User: The target is a DUF5659 domain-containing protein from a Thorarchaeota archaeon: MESYKTSDIVLAAYLRLSGCQIIGIEKEGRQGTFVFASVDESLIRTFGLGNATVEPVAFHGAIRQLTTSVRLVDA

The starting antibody Fv, numbered sequentially along each chain, is: VH: EVQLVESGGGLVQPGGSLRLSCAASGFTSSNYADHWVRQAPGKGLEWVASIFTWIGLPSYADSVKGRFTISADTSKNTAYLQMNSLRAEDTAVYYCARIEFSDGDSGYLEPSDIYWGQGTLVTVSS VL: DIQMTQSPSSLSASVGDRVTITCRASQSISDNLAWYQQKPGKAPKLLIYSASTLRSGVPSRFSGSRSGTDFTLTISSLQPEDFATYYCQQLRLPSTFGQGTKVEIK

This is the structural model for those sequences.
């Protein structure tokens, strides 16, 4: 399994709600890149086609959790 | 009410291993970070390791990287510190601490309190 | 890593004195700073979190402030129970503590 990286917090929150595991955060200035252990390519395709769906409260919570993680990790 | 209790300290020879536990009770927040902090006799506080429990990401002080592993079992409300390849300079009281986070008006989680346990003594001596 | 430079390392004061302890971060930490009091043989006790928020139950004579990367703990009128060692901690990861300030009776 290969790691997957994204700096798109919307995609990262979707992947996290879909059960993908974050194994690291890489910082470039104030911007964070989330590193996932592995990601099923079908999730990336669904997101890219505009077909991804989420429960709104859970999604908002995931965004806040990821934003907090980026704020607290030192580059 | 809320409580953190460390256990697992003791006397160990250099090169040995110990596993510390931090059992939490009475907490209601699902968003928290667990920390291990140590204090050598007569010295200041030194941060050792942390884990964001919402994503399971660990972080370590340079002095312990590769030797110590922090983990959390959220189903047991317990954090652990596995200490391997122990050295005399690791001798300290080890505290666990929990930072609780809550929703605020910002776009991120904000600290709402920080709790400490009583500490457990680790002595590394031949 | 973010270094915290705490000063002074010790001070002598009398009951009723205004005491000021400072911590400087080597780079921005926003408001991610806590202040602790520690007495011999005891765990640290939280006084201030988020740089300036007084923890519930902590006397109002304690206050915290921030100016950029400079953080200050103030005790407006020192009491006998305030003779202790004080630490700041920056809470970004990796986290770091200041070296501590021992407040002793004059």
């Amino acid at each position: 399994m290969e790691s997957y990286k994204t700096s798109d917090i919307v995609l990262a929150a979707y992947l996290r709600l879909s059960g993908c595991q974050i194994i690291g955060i890489e910082k470039e200035g104030r911007q964070g890149t989330f590193v996932f252990a592995s990601v099923d390519e079908s999730l990336i395709r669904t997101f890219g086609l505009g077909n991804a769906t989420v429960e709104p409260v859970a999604f908002h919570g995931a965004i806040r959790q990821l934003t907090t993680s980026v704020r607290l990790v030192d580059a | 009410e809320v409580q953190l209790v460390e256990s697992g300290g003791g006397l160990v020879q250099p090169g040995g291993s110990l596993r510390l536990s931090c059992a939490a009770s009475g907490f209601t927040s699902s968003n928290y970070a667990d920390h291990w902090v140590r204090q050598a006799p007569g010295k200041g506080l030194e941060w050792v390791a942390s884990i964001f429990t919402w994503i399971g990401l660990p972080s370590y002080a340079d002095s312990v990287k590769g030797r110590f592993t922090i983990s959390a079992d959220t189903s047991k409300n317990t954090a652990y510190l596995q200490m391997n390849s122990l050295r005399a300079e690791d001798t300290a009281v080890y505290y666990c601490a929990r930072i609780e986070f809550s929703d605020g008006d910002s776009g991120y989680l904000e600290p709402s309190d920080i709790y400490w346990g009583q500490g457990t003594l680790v002595t590394v001596s031949s | 890593d973010i270094q915290m430079t705490q000063s002074p390392s010790s001070l002598s004061a009398s009951v009723g004195d205004r005491v000021t302890i400072t911590c400087r971060a080597s780079q921005s930490i926003s408001d991610n700073l806590a202040w602790y009091q520690q007495k011999p043989g005891k765990a640290p006790k939280l006084l201030i979190y988020s740089a300036s928020t007084l923890r519930s139950g902590v006397p109002s004579r304690f206050s915290g402030s921030r100016s950029g990367t400079d953080f200050t703990l103030t005790i407006s009128s020192l009491q006998p129970e305030d003779f202790a060692t004080y630490y700041c901690q920056q809470l970004r990861l990796p986290s770091t503590f200041g070296q501590g300030t021992k407040v002793e009776i004059k």

Where do they meet?

Expert: Mainly along the target's Arg64 to Leu72 helix, which heavy CDR-H2 and CDR-H3 both contact. CDR-H2 also reaches target Arg16 and Ile22 to Ile25, while light CDR-L3 meets the helix's end and target Asp74. All structures and binding effects here are computed, not measured, and reflect a prediction model's assessment of the interface.

User: What does heavy L109E do?

Expert: It is predicted to weaken binding. In CDR-H3, Leu109 lies against target Arg64, Gln65 and Thr68. Glutamate keeps only the backbone hydrogen bond to Thr68, and heavy Tyr108 loses contacts too. The spot seems to suit nonpolar bulk, despite the nearby positive charge.

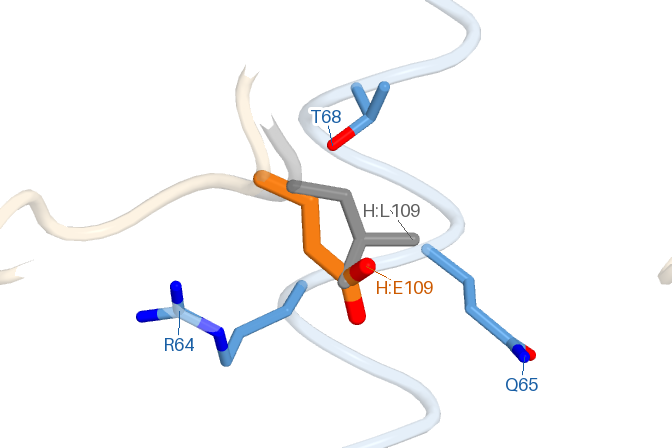
Heavy L109E beside target Arg64, Gln65 and Thr68, with the old side chain gray, the new one orange and target residues blue. Dashes in these pictures mark polar contacts in a single prediction; some don't hold up in repeat predictions, and the text doesn't count them.

User: And heavy F52I?

Expert: This mutant ranks better and becomes the working design. Phe52 in CDR-H2 touches target Ser69 and Leu72. Isoleucine keeps only Leu72, but heavy Trp54 now reaches that leucine too, so a smaller hydrophobic residue may let the loop fit better.

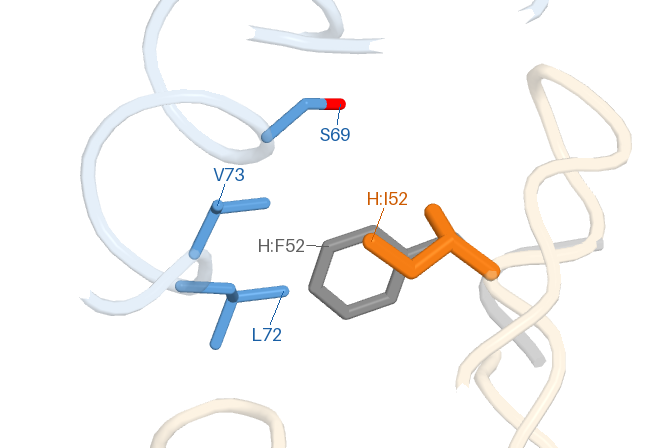
Heavy F52I with target Ser69, Leu72 and Val73.

User: What about heavy F101G/G107F/Y108K?

Expert: Predicted binding is greatly reduced. Beforehand, the CDR-H3 rings of Phe101 and Tyr108 together cover target Thr67, Thr68, Arg71 and Leu72, while heavy Gly107 only grazes the helix. The mutant cannot be placed reliably. Losing both rings is a plausible cause, but no single replacement can be blamed.

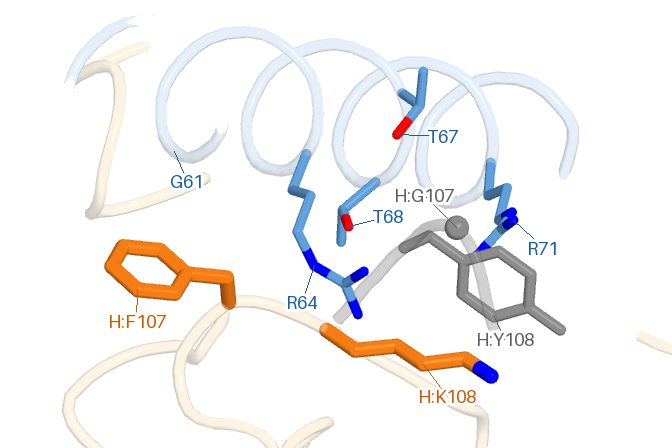
Heavy Y108K and G107F with target Arg64, Thr67, Thr68 and Arg71.

User: How does heavy Y108R fare?

Expert: It ranks worse. Tyrosine rests on target Thr67, Thr68 and Arg71 and hydrogen-bonds to Arg71. Arginine retains just the contact with Arg71, bringing together two positive charges that probably repel.

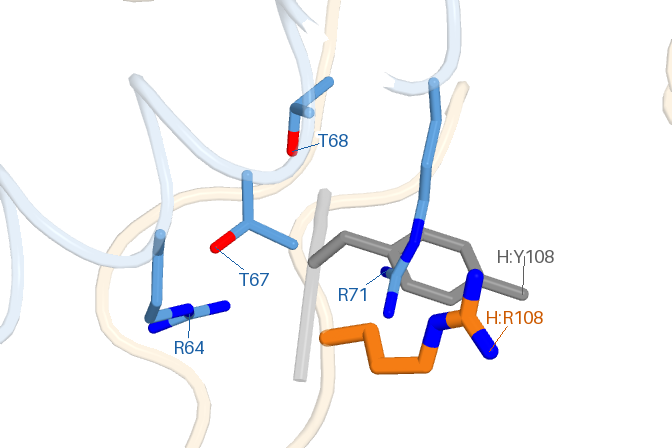
Heavy Y108R with target Arg64, Thr67, Thr68 and Arg71.

User: Heavy D103Y?

Expert: The replacement is predicted to destabilize the complex. Asp103 in CDR-H3 forms a salt bridge with target Arg64. Tyrosine leans on that arginine instead, and heavy Gly107 gains a backbone hydrogen bond to it, but these apparently cannot replace the charge pair. Heavy Tyr108 also loses target Thr68.

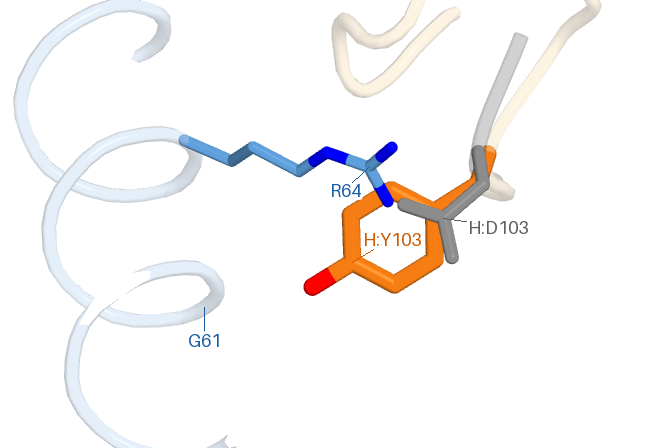
Heavy D103Y with target Gly61 and Arg64.

User: What of heavy S106D with light L93I/P94T?

Expert: Predicted binding is essentially unchanged, so the working design stays. Heavy Asp106 makes a new salt bridge to target Arg71, and light Thr94 hydrogen-bonds to target Asp74. However, light Ile93 lacks leucine's backbone bond to Asp74, and heavy Tyr108 loses its hydrogen bond to Arg71. Gains and losses may cancel.

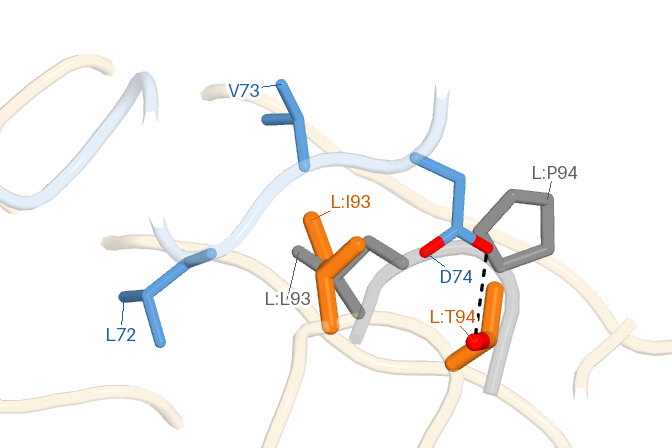
Light L93I/P94T with target Leu72, Val73 and Asp74.

User: And heavy G56S with light S30D/R92K?

Expert: This set is predicted to strengthen binding and is carried forward. In CDR-L1, Asp30 forms a salt bridge with target Arg30, where serine had no lasting contact. Light Lys92 loses arginine's hydrogen bond to the target Val73 backbone and remains near the like charge of target Lys27. Heavy position 56 has no steady contact either way. The salt bridge could explain the gain, but its effect is not isolated.

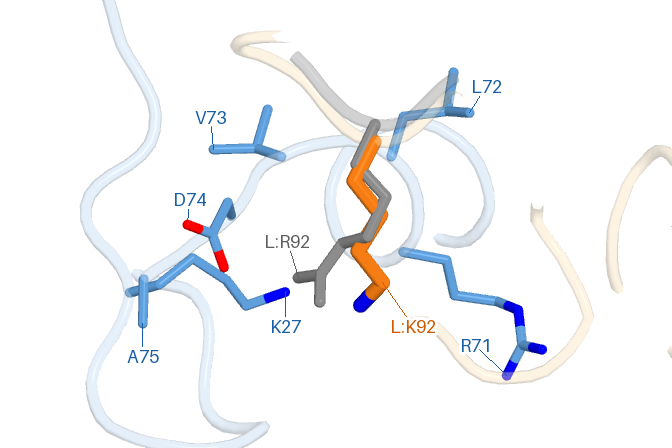
Light R92K with target Lys27 and Arg71 to Ala75.

User: What happens with heavy F101P?

Expert: It ranks far worse. Phenylalanine covers target Thr68 and Leu72, whereas proline yields no dependable model of the complex. Proline both removes the aromatic ring and constrains the backbone, and either could matter.

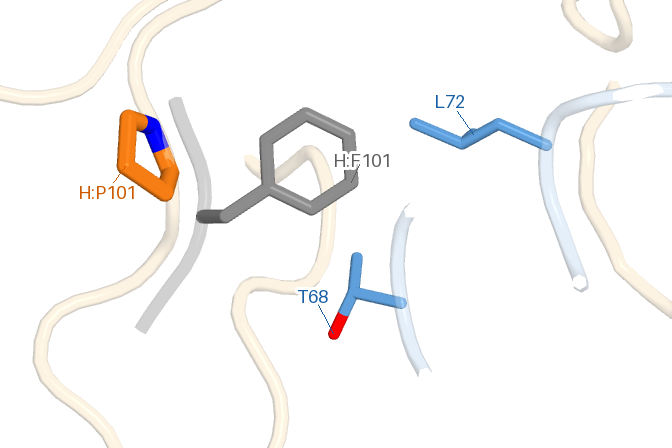
Heavy F101P with target Thr68 and Leu72.

User: Heavy Y32L/I52F with light P94R?

Expert: The combination is predicted to be deleterious. Heavy position 32 still lacks a steady contact, and light 94 only brushes target Asp74 before and after. Heavy Phe52 regains target Ser69, but heavy Trp54 loses target Leu72 and heavy Phe101 loses target Thr68. That fits the earlier preference for isoleucine, though the other replacements may contribute.

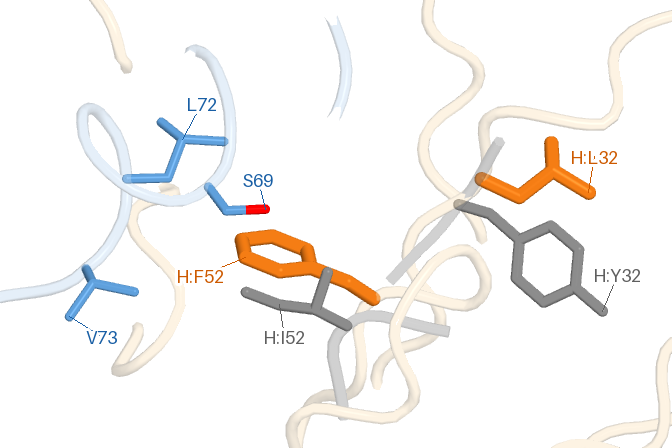
Heavy Y32L/I52F with target Ser69, Leu72 and Val73.

User: How about heavy I55A/F101Y/L109V?

Expert: It is predicted to weaken binding greatly. Heavy Ala55 hardly reaches target Arg16, which isoleucine lay against, and heavy Val109 keeps target Thr68 but loses Gln65. Heavy Tyr101 preserves phenylalanine's contacts. Shortening two hydrophobic side chains may loosen the fit, although the added hydroxyl could also be costly.

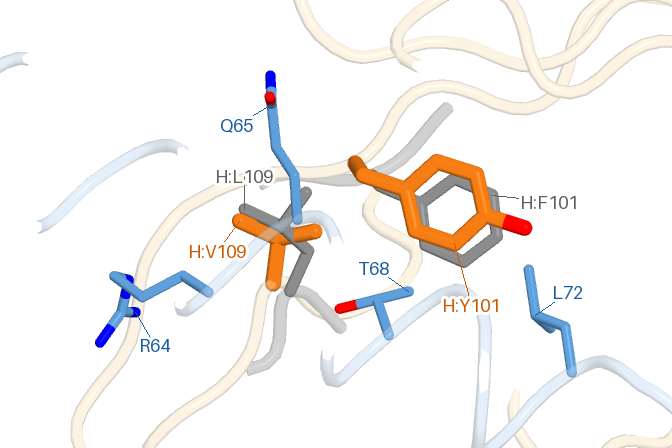
Heavy F101Y/L109V with target Arg64, Gln65, Thr68 and Leu72.

User: And light P94R alone?

Expert: It is predicted to be neutral and is not kept. Like proline, arginine only skims target Asp74, forming no salt bridge. Light Gln27 and Leu93 lose hydrogen bonds to Asp74, while heavy Ile52 gains target Ser69.

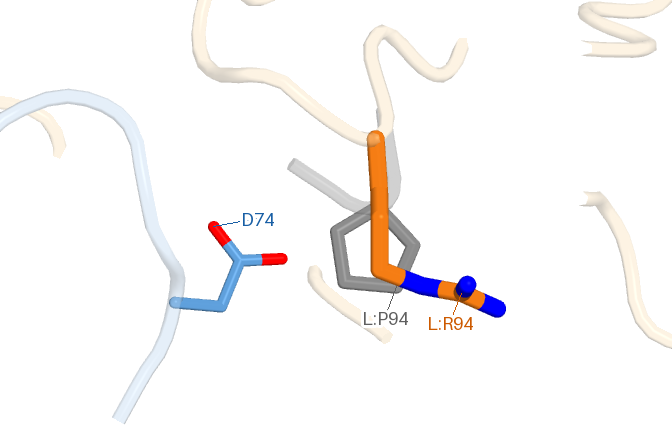
Light P94R with target Asp74.

User: What does heavy Y108H do?

Expert: It ranks about the same, so tyrosine stays. Histidine reproduces the contacts with target Thr67, Thr68 and Arg71, and the hydrogen bonds to Arg64 and Arg71. A ring bearing a polar group seems sufficient here.

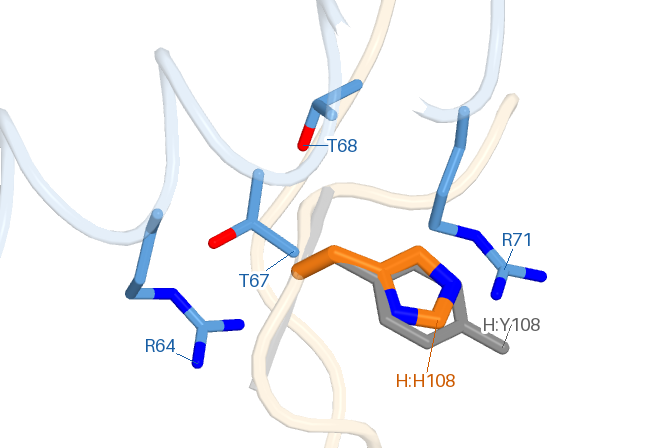
Heavy Y108H with target Arg64, Thr67, Thr68 and Arg71.

User: Heavy A33V?

Expert: Predicted binding is improved, and the replacement joins the working design. Ala33 in CDR-H1 has no steady contact, and valine only just reaches target Leu72. Meanwhile heavy Ile52 gains target Ser69 and heavy Ile55 gains target Ile22, suggesting that valine helps indirectly by supporting CDR-H2.

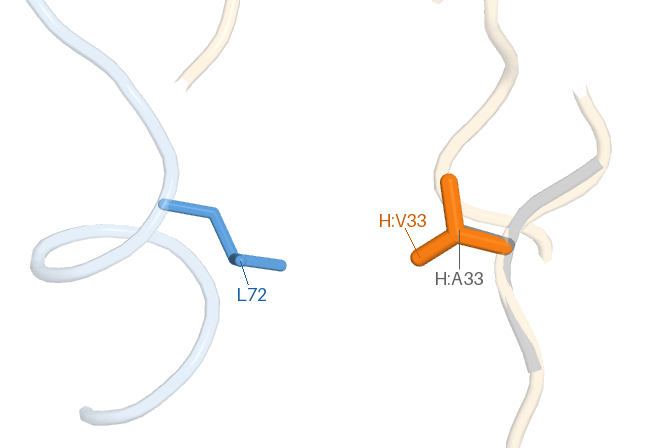
Heavy A33V with target Leu72.

User: What about heavy G104Q?

Expert: It is predicted to be neutral, and glycine remains. Glutamine gives up glycine's backbone hydrogen bond to target Arg64, and heavy Tyr108 loses its own. Heavy Gly107 and Leu109 gain contacts with that arginine, so CDR-H3 appears to compensate.

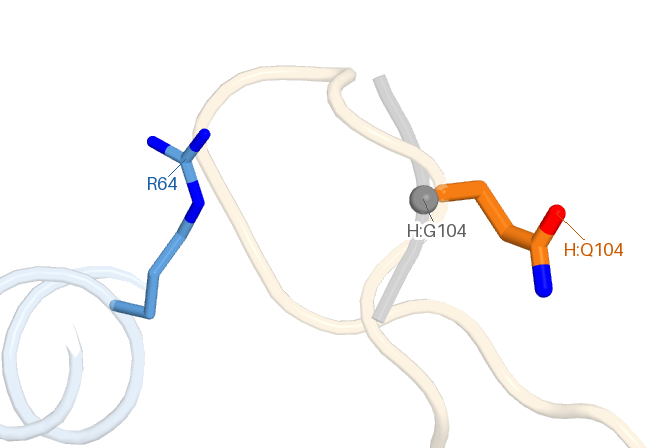
Heavy G104Q with target Arg64.

User: And light L91P?

Expert: This mutant ranks about level with the working design and is not adopted. Leu91 in CDR-L3 scarcely meets target Leu72, so proline probably sacrifices little by losing it. Elsewhere, hydrogen bonds to target Arg71 and Asp74 disappear, while contacts with target Gly24 and Leu72 appear.

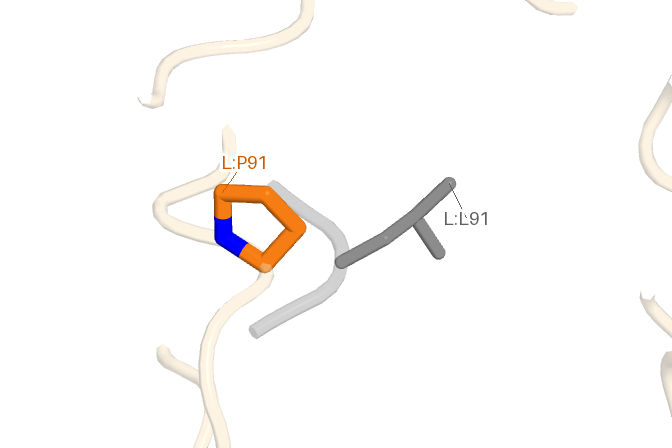
Light L91P, with no target residue near enough to draw.

User: How does heavy I52N fare?

Expert: Predicted binding is reduced, so isoleucine stays. Asparagine hydrogen-bonds to target Ser69 but loses isoleucine's packing against Ser69 and Leu72. A polar bond seems a poor trade for hydrophobic contact here.

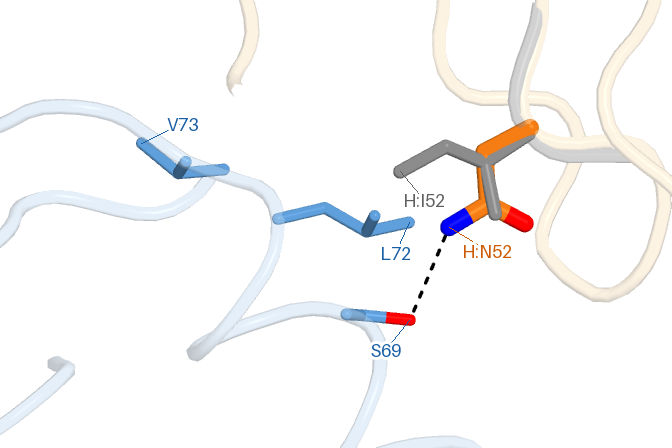
Heavy I52N with target Ser69, Leu72 and Val73.

User: Which design is best overall?

Expert: The one carrying heavy A33V/F52I/G56S and light S30D/R92K, which ranks far better than the start and has a confidently predicted interface: VH: EVQLVESGGGLVQPGGSLRLSCAASGFTSSNYVDHWVRQAPGKGLEWVASIITWISLPSYADSVKGRFTISADTSKNTAYLQMNSLRAEDTAVYYCARIEFSDGDSGYLEPSDIYWGQGTLVTVSS VL: DIQMTQSPSSLSASVGDRVTITCRASQSIDDNLAWYQQKPGKAPKLLIYSASTLRSGVPSRFSGSRSGTDFTLTISSLQPEDFATYYCQQLKLPSTFGQGTKVEIK

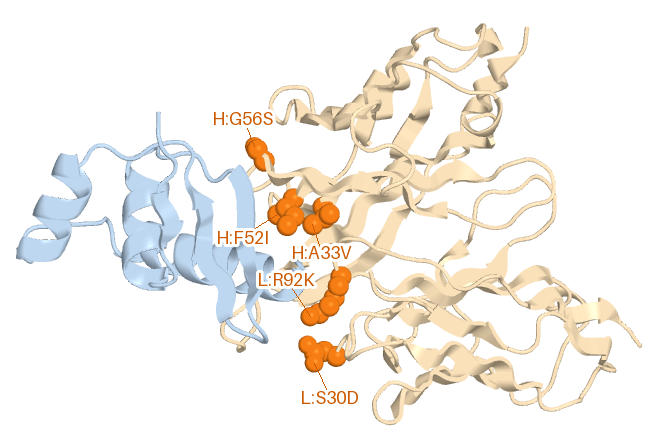
The final complex, with the target pale blue, the binder pale orange and side chains that differ from the start as orange spheres.

User: What does this target want from a binder?

Expert: The predictions favor hydrophobic cover over target Thr68 and Leu72, supplied by the heavy chain: aromatic Trp54 and Phe101, leucine at 109, and isoleucine rather than phenylalanine or asparagine at 52, perhaps supported by Val33. Heavy Ile55 and Leu57 extend this surface toward target Arg16 and the nearby strand.

Around that core, they favor acidic heavy Asp103 opposite target Arg64, and tyrosine or histidine at heavy 108 against target Arg71. Light Leu93 contributes backbone hydrogen bonds, and light Asp30 may help, though it appears only as part of a set.

They argue against proline at heavy 101, glutamate at heavy 109, positive charge at heavy 108 and, less certainly, shorter side chains at heavy 55 and 109. New polar contacts bring no assured predicted benefit when existing contacts are lost in exchange.